Antibody Fv variants against the ovochymase CUB domain

A phenylalanine on a surface loop, touched by both antibody chains, marks this site on the CUB domain of ovochymase from Halocynthia roretzi. All structures and binding effects described here are computed with a model, not measured.

Target sequence: CGGVKFLNGTNGTFQTAGFPLAYEANLDCTWVIEVEDGYKVRLNFQQFSLESSSSCKYDWAMLYNGEFAFEAQRIDTLCGYDVKLEDIFESTSNVMRIDFHSDFSFNKQGFLAMYTAV

Starting Fv: VH: QVQLVESGGGVVRPGRSLRLSCAASGFTFSNYDFNWVRQAPGKGLEWVAYIFKNGVIKYYRDSVKGRFTISRDDSKNTLYLQMNSLRTEDTAVYYCARFVNTYDEETGQISGDDVWGLGTTVTVSS VL: DIVMTQSPLSLSVTPGEPASISCRSSQSLVNDSGINLLDWYLQKPGHSPQLLIYLASNRFSGVPDRFSGSGSGTEYTLKISRVEAEDVGVYYCMQSLEWPDTFGQGTKLEIK

In silico complex, binder last:
Amino acid sequence: CGGVKFLNGTNGTFQTAGFPLAYEANLDCTWVIEVEDGYKVRLNFQQFSLESSSSCKYDWAMLYNGEFAFEAQRIDTLCGYDVKLEDIFESTSNVMRIDFHSDFSFNKQGFLAMYTAV
Amino acid sequence: QVQLVESGGGVVRPGRSLRLSCAASGFTFSNYDFNWVRQAPGKGLEWVAYIFKNGVIKYYRDSVKGRFTISRDDSKNTLYLQMNSLRTEDTAVYYCARFVNTYDEETGQISGDDVWGLGTTVTVSS
Amino acid sequence: DIVMTQSPLSLSVTPGEPASISCRSSQSLVNDSGINLLDWYLQKPGHSPQLLIYLASNRFSGVPDRFSGSGSGTEYTLKISRVEAEDVGVYYCMQSLEWPDTFGQGTKLEIK
């Protein structure tokens, strides 16, 4: 973490560092997924466990349309342990950005994410 | 010496605008989140707005949402509060505060508004 | 919004004597990890606030060890074992569990 990790292809996976072991505190990680033009990014989580709080105040994963974290492009903000495999997140273009932030990391696994071009 | 200095306060009529600035020095501005906190004359402290270090994530108290905009310019080490459609109840001293929230395995969690500015006074009156 | 209620609102203490300030919240301030998201601030006369205690019981850097914080859930206490003249001011508790951050009403500490 600390930079941007670029992902491509028709499908793939990515995860918090050390998954399935607990993620560390004070992380800032970014993934940018780019699939073939004319397709969209579909993302779901095989496992998702982050520190839970009202409005995801402290630890979170934020999903964005496109490469940049513009507020108007934010798809969702995720935390806690209620994100399920059947919950589907889709971009509006062929690019999706995922930002992960931690500051209270006490024995939460983080996530394993899967994406496909659709 | 870590320092925050607010400016831009003044006396204005209701419905007008002011822009507050908070100049930072002595630390790496881009590593921190910031709050604006206000204190009406003779009253307690009231949180107003928050901005995350990426400059995108922002939260506001309900009474200012839609009227106030928090922003930051990391190239100038400066935090801003744009206050539009001011009301008499916005009269207060406005403080900027640096928010720290980090974990170190040896020292544990450190959290809170650890550096405060001196405040700038905003008076909204007819 | 989480309501924070302090008592007493005013306290007059003889130098060298202990002081105790109580803070109650309208709901538990404990997060998933068992951390109490309650801080204490002091605003000395004519000054901006300063952080004293964070996460219920941790003294911020430079804060004398005569200050201590305790409590959990919905009830928290700030204690000063021996009040000194420099301790005068208004003490605020603040919760940071959820937006909006909210402060107690303040407790004014004076020297007799």

Numbering is sequential along each chain, and antibody residues are marked heavy-chain or light-chain. The phenylalanine, target F104, initially lies against CDR-H3 and CDR-L1. CDR-H2 covers target W60 and M62, while CDR-L3 meets the target loop carrying S54, K57 and Y58. Each mutant is made from and compared with the working design, the best sequence up to that point.

Light-chain L37R is predicted to bind better than the start. The leucine in CDR-L1 rests against target F104, whereas arginine lies against target Y58 and forms a salt bridge with target D103. Pairing that acid with a positive charge probably accounts for the gain, and the mutation enters the working design.

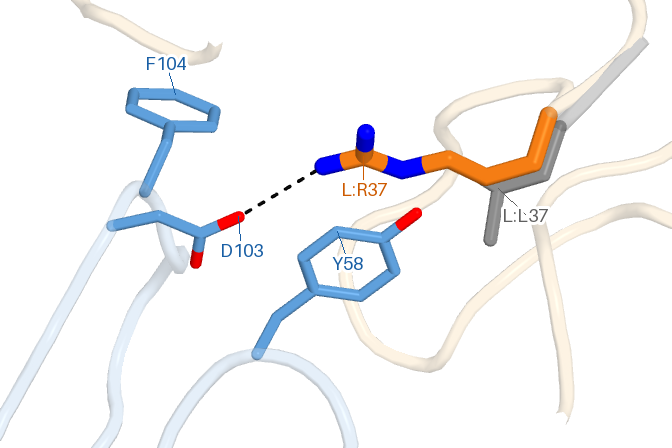
Light-chain L37R beside target Y58, D103 and F104, with the old side chain gray, the new one orange and target residues blue. Dashes in these pictures mark polar contacts in a single prediction; only those that persist from model to model count as bonds in the text.

Light-chain L97P is strongly disfavored by the calculation. Both residues only graze target K57 and Y58, so direct contacts explain little. Proline may distort the CDR-L3 backbone, and elsewhere light-chain D32 loses its hydrogen bond to target Y81. Leucine stays.

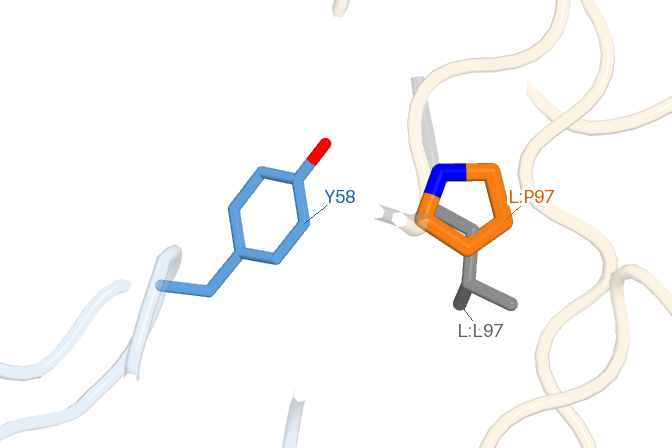
Light-chain L97P near target Y58.

Heavy-chain I57Q underperforms in silico and is set aside. Glutamine at this CDR-H2 position still touches target W60 and M62, as isoleucine does, but its polar amide is probably a poorer match for those hydrophobic side chains.

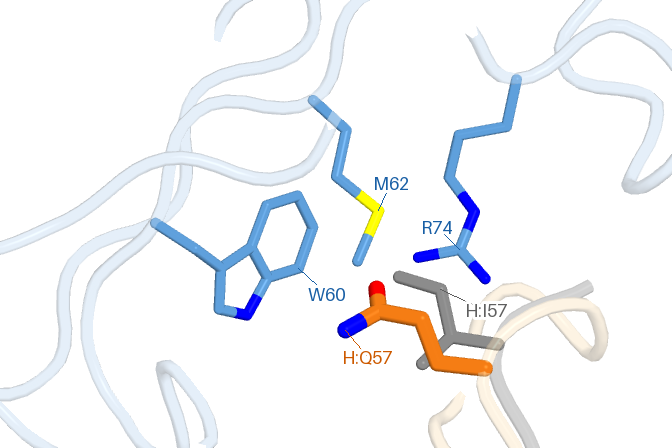
Heavy-chain I57Q with target W60, M62 and R74.

With heavy-chain I57T, predicted affinity decreases, so isoleucine remains. Threonine keeps the contacts with target W60 and M62 but brings a hydroxyl to them, again suggesting a cost for polarity. Heavy-chain K53 also loses its salt bridge to target D28, and heavy-chain Y103 its contacts with target A25 and N26.

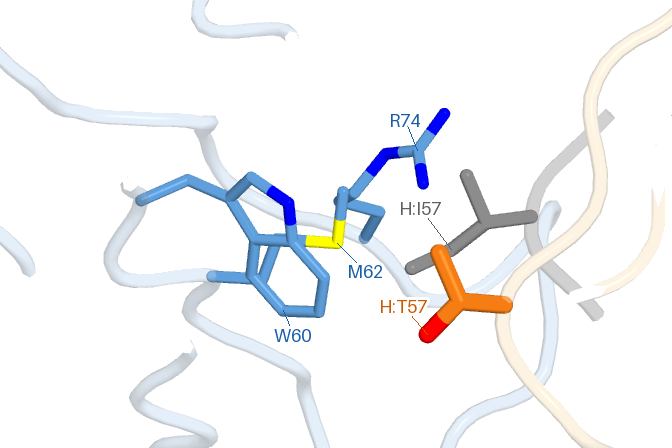
Heavy-chain I57T with target W60, M62 and R74.

For light-chain D32H, the predicted effect is strongly negative. The aspartate in CDR-L1 forms a salt bridge with target K108 and hydrogen bonds with target Y81 and the backbone of target S52. Histidine keeps the S52 bond and adds a backbone hydrogen bond with target E51, but gives up K108 and Y81. The carboxylate appears to suit these partners and is retained.

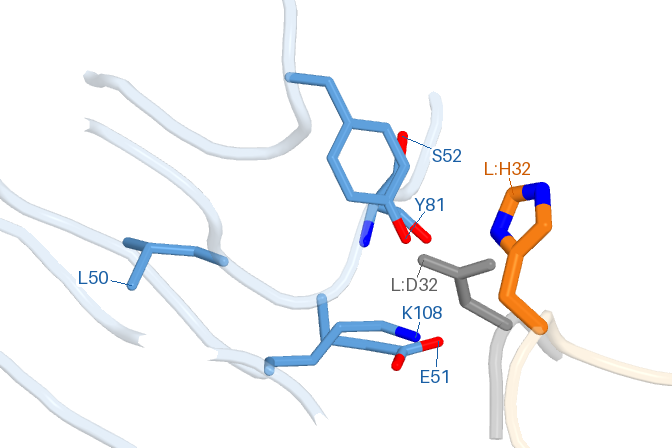
Light-chain D32H among target L50, E51, S52, Y81 and K108.

Light-chain N31S/S96I outperforms the working design in silico. Serine at light-chain 31 gives up the asparagine's hydrogen bond to target E51. Isoleucine at light-chain 96 loses the side-chain hydrogen bond to target Y58 but preserves the backbone bonds to target K57 and Y58. Meanwhile, heavy-chain N101, heavy-chain Q109 and light-chain R37 all come into contact with target F104. That packing may explain the gain, though neither mutation can be credited alone. Both are carried forward.

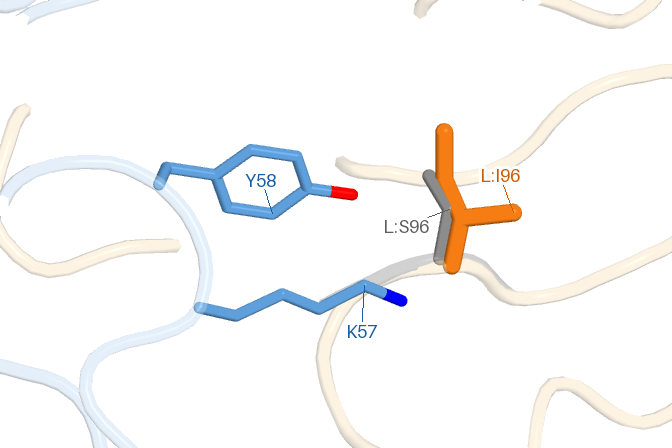
Light-chain S96I beside target K57 and Y58.

Heavy-chain S111Y is predicted to bind worse. The serine in CDR-H3 only brushes target F104, while tyrosine lies against target Y58 and hydrogen bonds to it. However, heavy-chain N101 loses its packing with both of those target rings, so the larger residue may displace more than it contributes. Serine is kept.

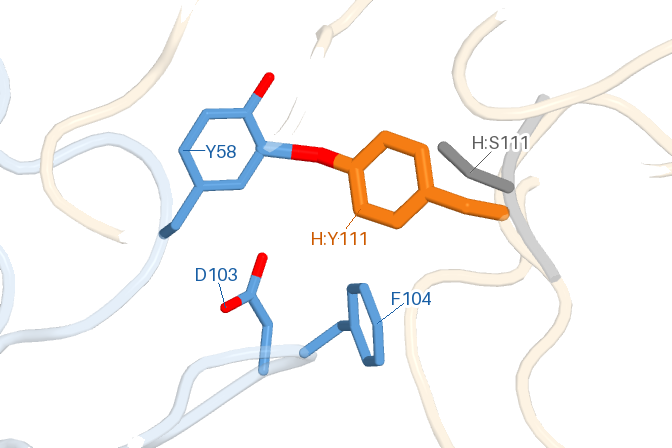
Heavy-chain S111Y with target Y58, D103 and F104.

The calculation disfavors heavy-chain K53E, and it is dropped. Lysine forms a salt bridge with target D28, whereas glutamate puts a negative charge beside that acid, presumably turning attraction into repulsion.

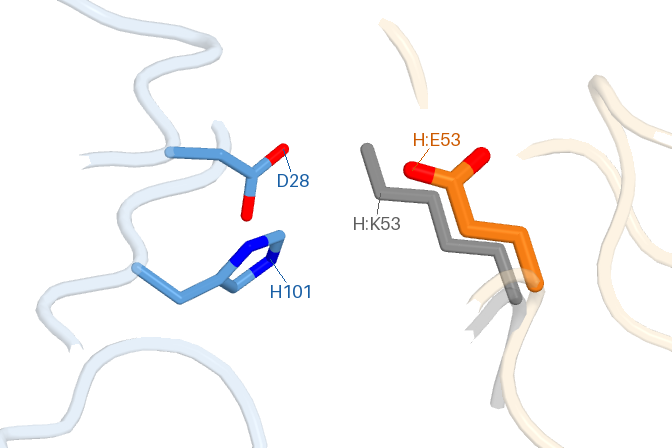
Heavy-chain K53E near target D28 and H101.

Light-chain R37I/L97D underperforms by a wide margin in silico. Isoleucine still touches target Y58 but lacks the arginine's salt bridge to target D103 and its contact with target F104. Aspartate, like the leucine it replaces, hardly reaches the target. The missing salt bridge is a plausible contributor, but the two effects cannot be separated, and neither mutation is kept.

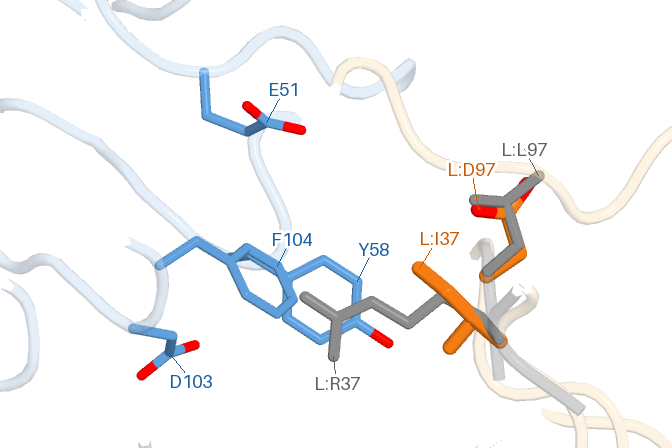
Light-chain R37I/L97D with target E51, Y58, D103 and F104.

Light-chain E98W sharply decreases predicted affinity. Glutamate hydrogen bonds to target S54, while tryptophan merely leans on it. A bulky ring seems a poor substitute for a hydrogen-bond acceptor beside this serine-rich loop, and glutamate stays.

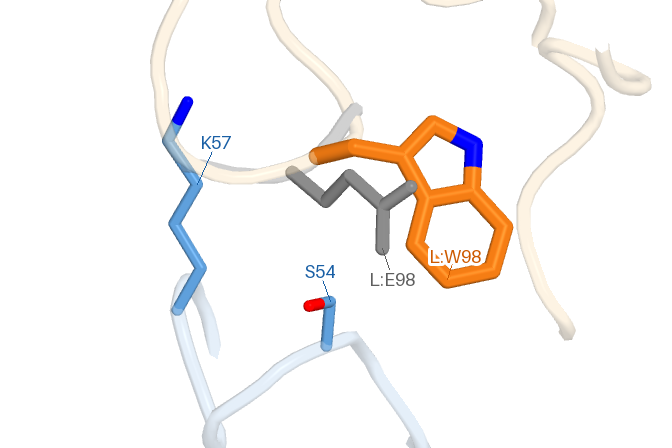
Light-chain E98W beside target S54 and K57.

Light-chain D101E has a negative predicted effect and is not adopted. Either acid forms a salt bridge with target K57, so the contacts do not explain the difference. The shorter aspartate may simply fit the spacing better.

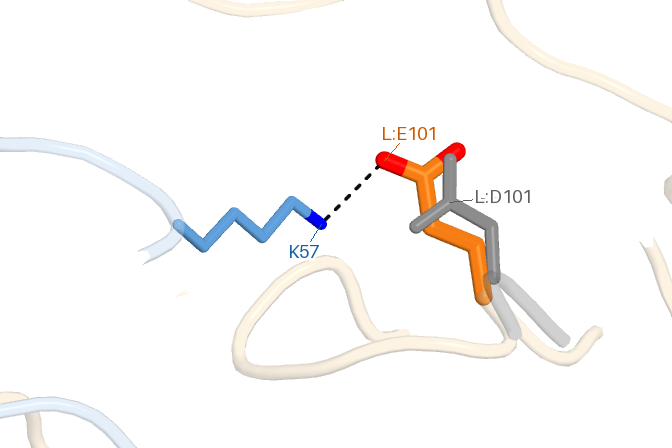
Light-chain D101E with target K57.

Light-chain R37Y is predicted to bind worse than the working design. Tyrosine preserves the packing against target Y58 and F104 but cannot form the salt bridge to target D103. Together with the leucine and isoleucine variants, this suggests that packing alone does not replace the charge. Arginine remains.

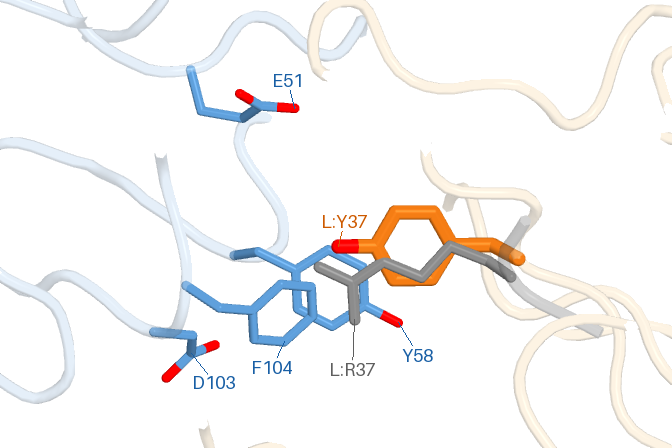
Light-chain R37Y among target E51, Y58, D103 and F104.

Heavy-chain Q109R leaves predicted affinity about the same. Glutamine and arginine both lie against target F104, and the added charge finds no salt-bridge partner on the target. The working design keeps glutamine.

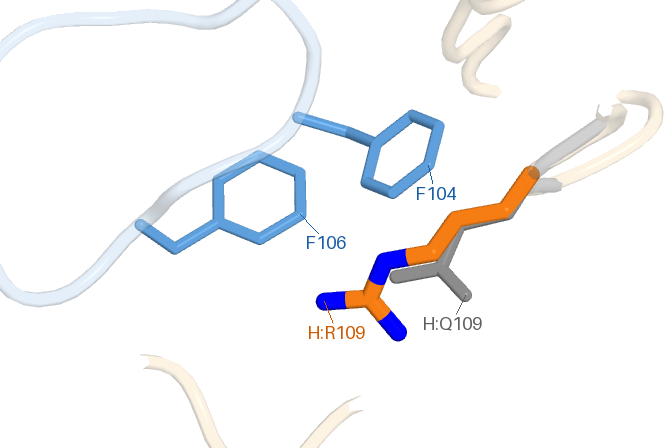
Heavy-chain Q109R near target F104 and F106.

Light-chain I96W is heavily disfavored by the calculation. Isoleucine makes backbone hydrogen bonds to target K57 and Y58. Tryptophan keeps the first and presses against Y58, which now bonds to the backbone of light-chain L97 and loses its packing with heavy-chain N101. The large ring probably crowds this junction of loops, and isoleucine is retained.

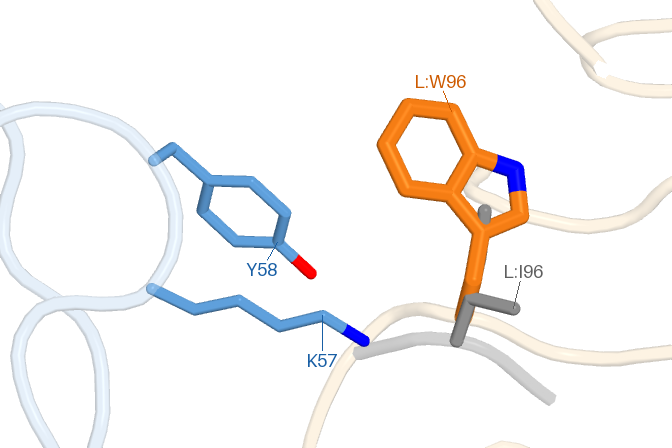
Light-chain I96W beside target K57 and Y58.

With heavy-chain I57V, predicted affinity increases. Valine keeps the contacts with target W60 and M62, and elsewhere light-chain E98 gains hydrogen bonds to target S55 and the backbone of target S54. Valine resembles threonine in shape but has no hydroxyl, which supports a nonpolar preference here, although the local contacts do not explain its advantage over isoleucine. The mutation joins the working design.

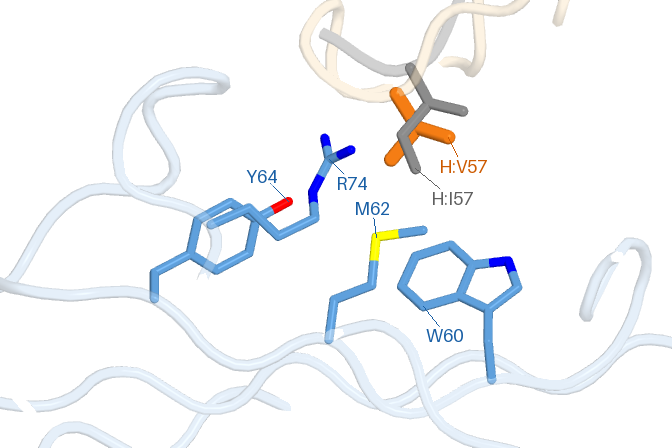
Heavy-chain I57V with target W60, M62, Y64 and R74.

For heavy-chain Q109Y, the predicted effect is roughly neutral. Tyrosine rests on target F104 as glutamine does, with no contacts changing elsewhere. The position appears tolerant, and glutamine stays.

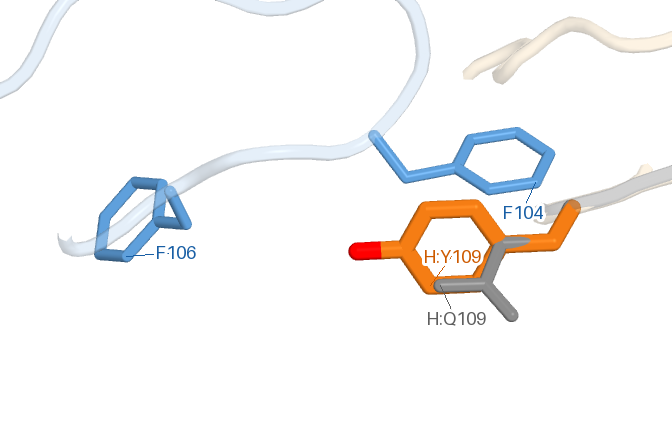
Heavy-chain Q109Y near target F104 and F106.

The best design overall combines heavy-chain I57V with light-chain N31S/L37R/S96I. It is predicted to bind far better than the start, and its interface is modelled with confidence.

Final Fv: VH: QVQLVESGGGVVRPGRSLRLSCAASGFTFSNYDFNWVRQAPGKGLEWVAYIFKNGVVKYYRDSVKGRFTISRDDSKNTLYLQMNSLRTEDTAVYYCARFVNTYDEETGQISGDDVWGLGTTVTVSS VL: DIVMTQSPLSLSVTPGEPASISCRSSQSLVSDSGINRLDWYLQKPGHSPQLLIYLASNRFSGVPDRFSGSGSGTEYTLKISRVEAEDVGVYYCMQILEWPDTFGQGTKLEIK

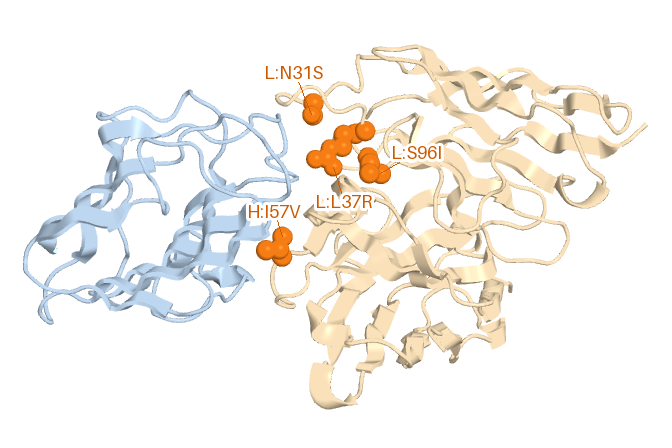
The final complex, with the target pale blue, the antibody pale orange and side chains that differ from the start as orange spheres.

Against this target, the predictions favor matched charges around an aromatic center. Arginine at light-chain 37 pairs with target D103 while touching target Y58 and F104. Lysine at heavy-chain 53 meets target D28, and aspartates at light-chain 32 and 101 meet target K108 and K57, respectively. Glutamate at light-chain 98 supplies hydrogen bonds to target S54 and S55.

For packing, the predictions favor a small nonpolar residue at heavy-chain 57, with valine the best of those tried against target W60 and M62. Isoleucine at light-chain 96, tested together with serine at light-chain 31, preserves the backbone bonds to target K57 and Y58. Heavy-chain 109 accepts glutamine, arginine or tyrosine. Heavy-chain F52, N101 and Y103 and light-chain W99 also line the interface, but their alternatives are untested.

The calculations argue against removing or reversing the paired charges, lengthening the acid at light-chain 101, and placing a polar residue at heavy-chain 57 or proline at light-chain 97. They also disfavor tryptophan at light-chain 96 or 98 and tyrosine at heavy-chain 111, even where the ring makes a new contact.